Changes to a nanobody against 7,8-dihydro-6-hydroxymethylpterin dimethyltransferase

The target was 7,8-dihydro-6-hydroxymethylpterin dimethyltransferase: MRIGGLQKVSLIDYPGKISAIVFTQGCNYRCPFCHNKELVYPEFYEEPIPEEDVLSFLEKRKGKLDAVVITGGEPTIQKDLPQFIKKIKSMGYLIKLDTNGSNPETLAELLKKSQIDYVAMDVKAPPSKYDTLTGVETDTKKTQKSIKTIIASGIPHEFRTTVMRPLLKPADVLSIAKEIKGARLYALQKYASPKDKAGSHSSYTSFTDEELARLKDEVKNRYDVDCLIR

The starting nanobody, numbered sequentially like the target, was: EVQLVESGGGLVQPGGSLRLSCAASGFTRIFIVMAWYRQAPGKGRELVAGIFYDGRIYYADSVKGRFTISRDNAKNTLYLQMNSLRPEDTAVYYCAAYSGAGGGLSYTSHWGQGTLVTVSS

Modelled complex:
């Protein structure tokens, strides 16, 4: 595991649980709005935290933390992710996985083996816009398979979309909502400029609060998916 | 409109005590979690203590045994009793409150403006 960060305690990243957050280093997307450039672009990588140091910390915190959130760049590009999760689960932790859904086979394996207890998956765009929102050539059949697998699993889960102009329009959000019909939760995430000297994002703007509120209501009314603004 | 207002900060000598309060207004729903964070000059913001609506409590190791967090759920008010204060406790202390969303699968966060605590001779 290439680990780019460790947050030793969070009260909020796993709902209702006291957790630690592991930030994996490396991502297969190059989203123009990414807030985690130090985990995505090799020129910004910081020195990796040794896996044994993270596991040693978690071993010492047994009984004091309830859960581990695995996020970062994209955790599923790490070939040893299942083994890393198994080690943490053997300590008695709950696992929340944040993912872009680009690796449905790894997701399916983890879910089948009850290795993850909560999934948050980003859905960046409708299929026709996926390459634009991710900054790379994507196979949207894989993300669609991940969506179906997560919904069918029956575990607590959410799908998330960062909404911003001019990349997305309200109709795009509704198209995504249709694809995730059956989901427990859809989060509309407000665009905020990346911290510090982010790339060229000056042309991107937030949806208004009024637009987000209308979208939230339309998602619920059209597709019966609980929706929130984050 | 939710507003969090901290009070009770100030200048105190080492070994002294302060009691911080955080009053929430403009909100009628339950805060699932309330917490104190602090930020010392030139350092990142760190979690000091947190309390869940059901009474579960977390303390950072650096303050355990010296600080006591409590909440009044009826008033949506959070307290931090700080005893045996040390110069390294000098920081701006922030109140945070988290309300439930998405049927308990998510939350909305609210933050105060902070109150300065200075521990110095």
């Amino acid at each position: 595991m290439r680990i780019g960060g460790l947050q030793k305690v969070s009260l909020i990243d796993y709902p209702g649980k006291i957790s630690a957050i592991v930030f994996t280093q490396g991502c297969n997307y190059r989203c123009p709005f990414c807030h985690n450039k130090e985990l995505v672009y090799p020129e910004f990588y910081e020195e990796p935290i040794p896996e044994e140091d993270v596991l040693s910390f978690l071993e010492k915190r047994k009984g004091k933390l309830d859960a581990v959130v695995i996020t970062g760049g994209e955790p599923t590009i790490q070939k040893d992710l299942p083994q890393f999760i198994k080690k943490i689960k053997s300590m008695g932790y709950l696992i929340k996985l944040d993912t872009n859904g680009s690796n449905p086979e790894t997701l399916a394996e983890l879910l089948k083996k009850s290795q993850i207890d909560y999934v948050a998956m980003d859905v960046k765009a409708p299929p026709s816009k996926y390459d634009t929102l991710t900054g790379v050539e994507t196979d949207t059949k894989k993300t669609q398979k991940s969506i179906k697998t997560i919904i069918a699993s029956g575990i607590p889960h959410e799908f998330r979309t960062t909404v911003m102009r001019p990349l997305l329009k309200p109709a795009d959000v509704l198209s995504i909502a249709k694809e995730i019909k059956g989901a427990r939760l859809y989060a509309l995430q407000k665009y905020a400029s990346p911290k510090d000297k982010a790339g060229s994002h000056s042309s991107y703007t937030s949806f208004t609060d009024e637009e987000l509120a209308r979208l939230k209501d339309e998602v619920k009314n059209r597709y019966d998916v609980d929706c929130l603004i984050r | 409109e939710v507003q969090l207002v901290e009070s009770g900060g100030g200048l105190v000598q080492p070994g002294g005590s302060l009691r911080l309060s955080c009053a929430a207004s403009g909100f009628t729903r339950i805060f699932i979690v309330m917490a104190w964070y602090r930020q010392a000059p030139g350092k990142g913001r760190e979690l000091v203590a947190g309390i869940f609506y059901d009474g579960r409590i977390y303390y950072a190791d650096s303050v355990k045994g010296r600080f006591t967090i409590s909440r009044d759920n009826a008033k949506n008010t959070l307290y931090l009793q700080m005893n045996s204060l040390r110069p390294e406790d000098t920081a701006v202390y922030y109140c945070a409150a988290y309300s439930g969303a998405g049927g308990g699968l998510s939350y909305t966060s609210h933050w105060g403006q902070g109150t300065l605590v200075t521990v110095s001779s």

All binding outcomes were computed from predicted structures, and nothing was measured.

The first design, Val33Phe/Leu105Phe, was predicted to bind far worse than the starting nanobody, which remained the current lead. Val33 in CDR1 had packed against target Leu11, and Leu105 in CDR3 against target Tyr118 and Leu185. The larger rings may have crowded these sites, but the variant could not be placed reliably on the target, so its contacts were unknown.

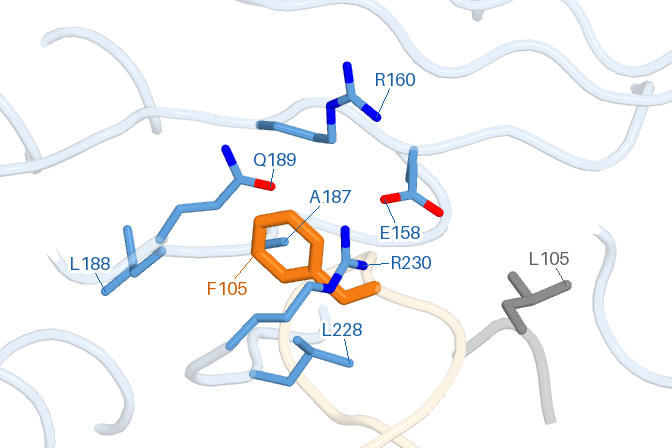
Leu105Phe is overlaid on the earlier pose near target Leu228 and Arg230, with the old side chain gray, the new one orange and target residues blue. Here and below, any dashes link polar atoms that lie close in one sampled model; the discussion ignores those that don't recur across predictions.

Ala101Gly/Gly102His/Leu105Ser, all in CDR3, was predicted to bind about as well as the current lead and was not kept. Gly101 only grazed target Leu228, where alanine had packed, and His102 found no lasting partner. Ser105 exchanged leucine's packing for light contact with target Pro15 and Leu185. The original side chains at 101 and 105 therefore seemed dispensable.

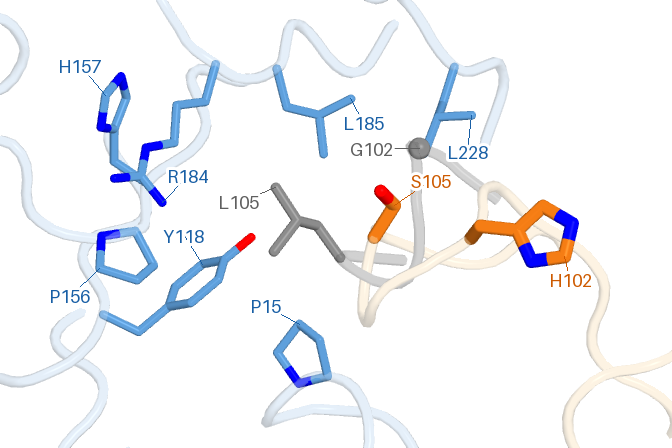
Leu105Ser and Gly102His are shown with target Pro15, Tyr118, Leu185 and Leu228.

Ala35Val/Phe52Asn gave a far poorer predicted binder, with no dependable pose. Ala35 in CDR1 had brushed target Leu11, while Phe52 in CDR2 had rested against target Leu11, Gly16 and Ile18. A small polar amide would probably cover this nonpolar patch poorly, although the added bulk at 35 could also have contributed.

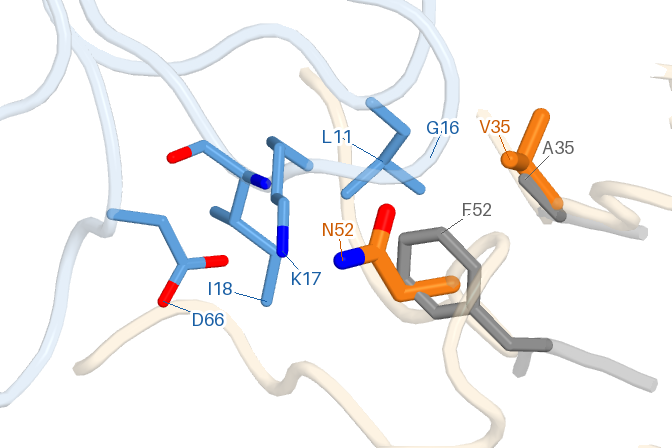
Phe52Asn and Ala35Val are overlaid on the earlier pose beside target Leu11, Gly16 and Ile18.

Arg29Ser/Gly103Arg/Ser106Gly was predicted to bind better and became the current lead. In CDR3, Arg103 packed against target Asp226 and formed a salt bridge with it, where glycine had made no stable contact. Gly106 gave up serine's packing on target Leu228 and hydrogen bond to target Arg230, while binder Leu105 gained packing on target Arg184. Position 29 in CDR1 had no lasting contact in either form. The new charge pair or a more flexible loop may have outweighed the losses.

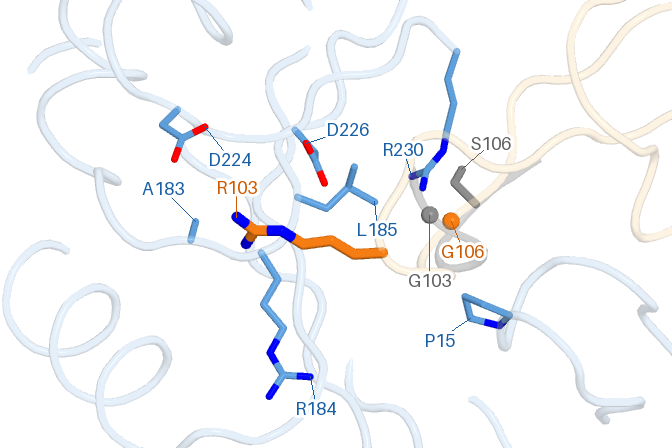
Ser106Gly and Gly103Arg are shown with target Arg184, Asp226 and Arg230.

With Gly50Tyr/Gly102Arg, the nanobody was predicted to bind far worse than the new lead. Gly50 in CDR2 had lightly touched target Leu11, and Gly102 in CDR3 had lacked a steady partner. No reliable complex emerged, perhaps because there was too little room for a side chain at 50.

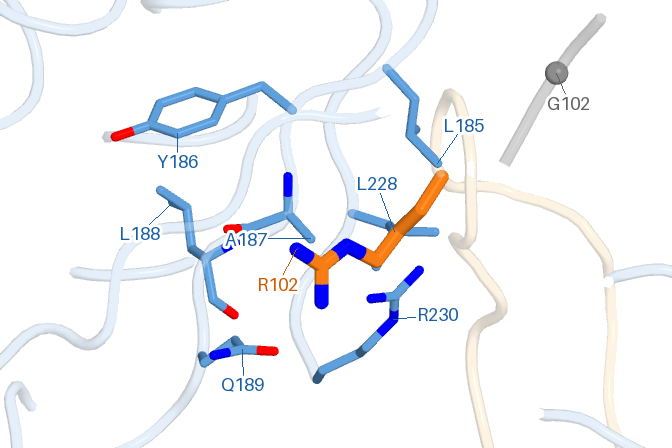
Gly102Arg is overlaid on the earlier pose near target Leu185, Leu228 and Arg230.

Ile30Ser/Phe52Leu/Ile57Thr/Leu105Ser was a much poorer predicted binder, and its pose shifted. Leu52 still packed on target Leu11 but no longer on Gly16 or Ile18, and Ser105 lost leucine's packing on target Arg184 and Leu185. Positions 30 in CDR1 and 57 in CDR2 made no stable contact before or after. Since an earlier design had tolerated Ser105, the missing ring at 52 was the likelier cause.

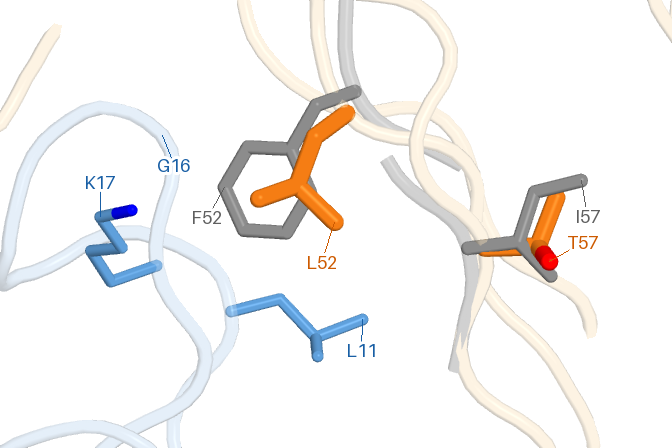
Phe52Leu and Ile57Thr are shown near target Leu11, Gly16 and Lys17, with the old binder overlaid on the new pose.

Ile32Pro/Ala101Gly/Leu105Gly/Thr108Ser was a better predicted binder and replaced the current lead. In CDR3, Ser108 hydrogen-bonded to the backbone of target Ile229, which threonine had only grazed, and the backbone of binder Gly104 gained a hydrogen bond to target Tyr118. Gly105 lost leucine's packing, Gly101 kept alanine's light contacts, and position 32 in CDR1 remained without a steady partner. Smaller side chains may have let the loop settle into hydrogen-bonding range, though no single change could be credited.

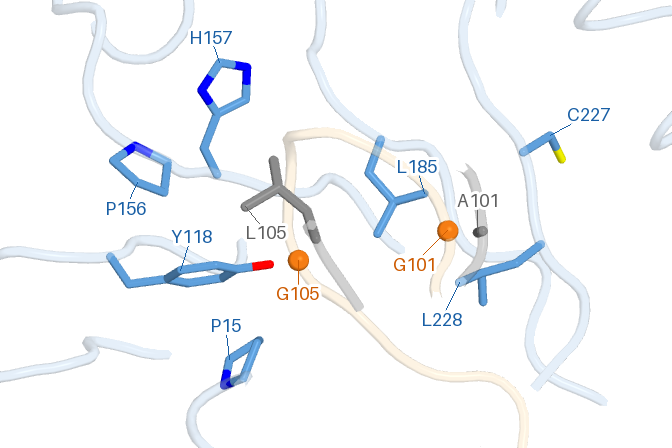
Leu105Gly and Ala101Gly are shown with target Pro15, Tyr118, Leu185 and Leu228.

Arg56Asn/Tyr107Lys/Ser108Phe left predicted binding about unchanged and was not carried forward. In CDR2, Asn56 lost arginine's hydrogen bond to the target Gly16 backbone and its salt bridge with target Asp66. In CDR3, Tyr107 had packed on target Ile12 and Pro15 and hydrogen-bonded with target Gly16 and Arg230, whereas lysine merely brushed Ile12. Phe108 traded serine's hydrogen bond for packing on target Leu11 and Ile12. The nanobody adopted a different pose, in which this nonpolar contact may have offset the losses.

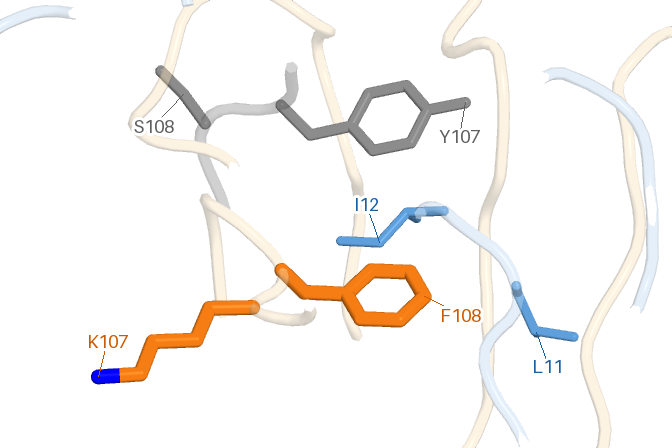
Tyr107Lys and Ser108Phe are shown beside target Leu11 and Ile12, with the old binder overlaid on the new pose.

The next design, Phe52Leu/Gly104Pro/Ser108Thr, was predicted to bind much worse. Leu52 no longer packed on target Ile18, Pro104 lost the backbone hydrogen bond to target Tyr118, and Thr108 lost the bond to target Ile229. As the pose shifted, binder Arg56 gained packing on target Ile18, but it and Tyr107 lost their bonds to target Gly16, and Tyr107 stopped packing on target Pro15. Proline restricts the backbone and lacks an amide hydrogen, so it may have compounded the loss of the aromatic ring.

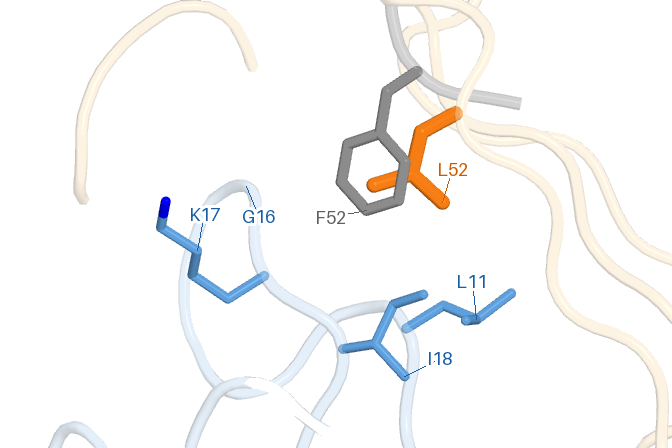
Phe52Leu is shown with target Leu11, Gly16, Lys17 and Ile18.

Gly50Ala/Tyr58Glu/Gly104Lys/Gly105Ala produced a far poorer predicted binder that could not be positioned with confidence. Tyr58 in CDR2 had packed on target Val9 and Leu11, a nonpolar surface likely to disfavor glutamate's charge. Replacing the glycines could also have crowded target Leu11 or disturbed the CDR3 backbone near target Tyr118.

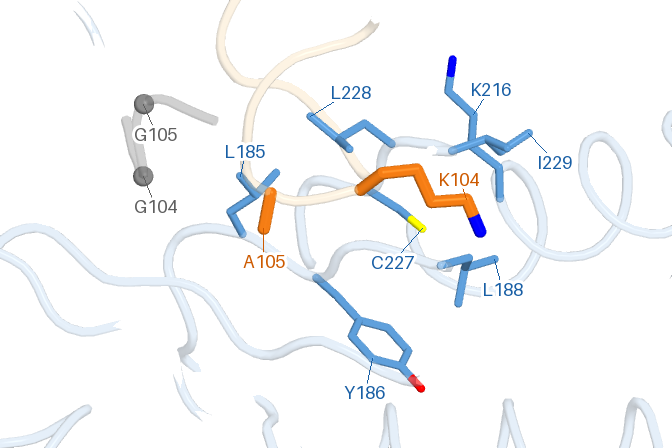
Gly104Lys and Gly105Ala are overlaid on the earlier pose near target Leu185, Leu228 and Ile229.

Gly50Asn/Tyr98Asp/Gly101Pro/Gly104Ala was predicted to bind far worse, and its placement was uncertain. Tyr98 in CDR3 had lain against target Ile12, for which a charged aspartate would be a poor partner. The other changes removed glycines lying close to target Leu11, Leu228 and Tyr118, so crowding or reduced flexibility was also plausible.

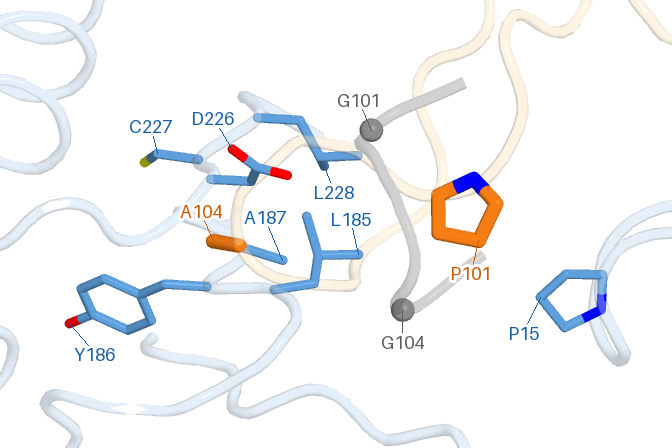
Gly104Ala and Gly101Pro are overlaid on the earlier pose near target Leu185, Asp226 and Leu228.

Combining Val33Arg/Gly106Leu made a much poorer predicted binder with no trustworthy pose. Arginine put a long, charged side chain where valine had packed on target Leu11. Gly106 had skimmed a surface including target Pro15, Tyr118, Leu185 and Arg230, which may have left no space for leucine.

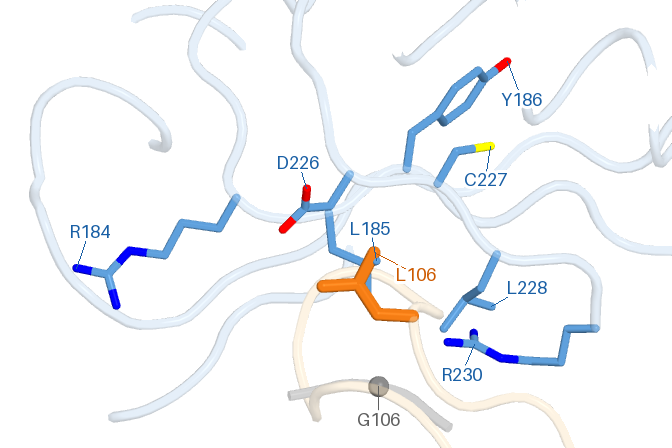
Gly106Leu is overlaid on the earlier pose near target Leu185, Leu228 and Arg230.

The design carrying Tyr58Ile/Gly105Ile/Gly106Val was predicted to bind far worse. It removed the ring that had packed on target Val9 and Leu11 and put branched side chains into the glycine stretch near target Pro15 and Leu185. Such residues could have hindered the CDR3 conformation, but without a reliable pose the cause remained unresolved.

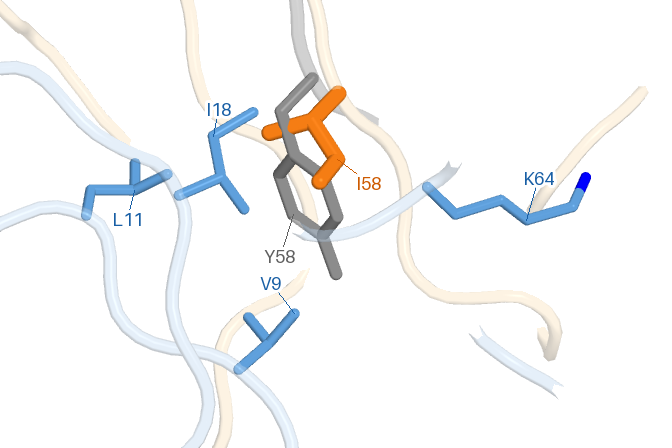
Tyr58Ile is shown with target Val9, Leu11 and Ile18.

Tyr53Arg/Tyr58Ala, both in CDR2, was predicted to bind better and became the current lead. Ala58 packed on target Leu11 and Ile18, where tyrosine had met Val9 and Leu11, and position 53 had no stable contact in either form. Binder Phe52 gained packing on target Lys17. However, framework Leu47 lost its packing on target Leu11, and binder Lys64 came near the like-charged target Arg61. A smaller residue at 58 may have let CDR2 sit more snugly, but these mixed contacts did not fully explain the gain.

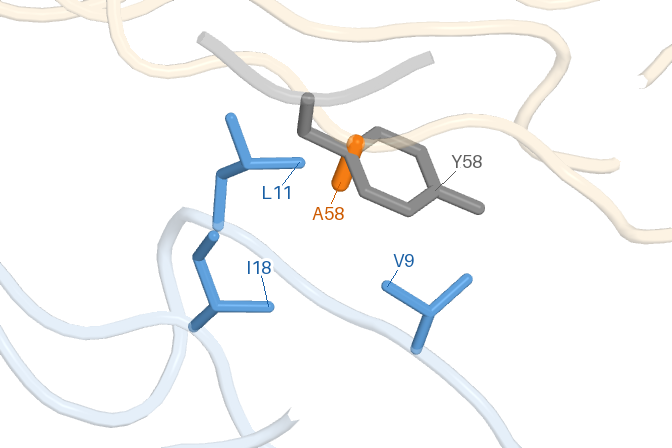
Tyr58Ala is shown with target Val9, Leu11 and Ile18.

This design was the best overall, a far better predicted binder than the starting nanobody, with a confidently modelled interface. It carried Arg29Ser/Ile32Pro/Tyr53Arg/Tyr58Ala/Ala101Gly/Gly103Arg/Leu105Gly/Ser106Gly/Thr108Ser.

Its sequence was: EVQLVESGGGLVQPGGSLRLSCAASGFTSIFPVMAWYRQAPGKGRELVAGIFRDGRIAYADSVKGRFTISRDNAKNTLYLQMNSLRPEDTAVYYCAAYSGGGRGGGYSSHWGQGTLVTVSS

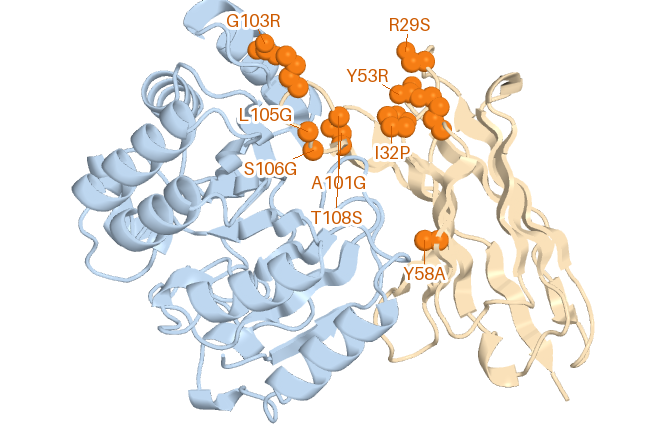
The final complex is shown with the target pale blue, the binder pale orange and side chains that differ from the start as orange spheres.

Taken together, the predictions favored nonpolar coverage of the target loop from Val9 to Ile18, supplied by binder Val33, Leu47, a small Ala58 and the aromatic Phe52, Tyr98 and Tyr107. Polar contacts complemented this packing: binder Arg56 and Tyr107 bonded to the target Gly16 backbone, and framework Asp61 paired with target Arg61. In CDR3, they favored glycines at 101 and 104 to 106 and serine at 108, with the loop hydrogen-bonding to target Tyr118, Ile229 and Arg230. Binder Arg103 arrived in an improved design, although its salt bridge was not among the final contacts.

The predictions disfavored designs that replaced binder Phe52, Gly50 or Gly104, enlarged Val33, put bulky residues at 106, or placed acids at 58 or 98. Because those changes always came with others, each is a reason for caution and none an isolated cause.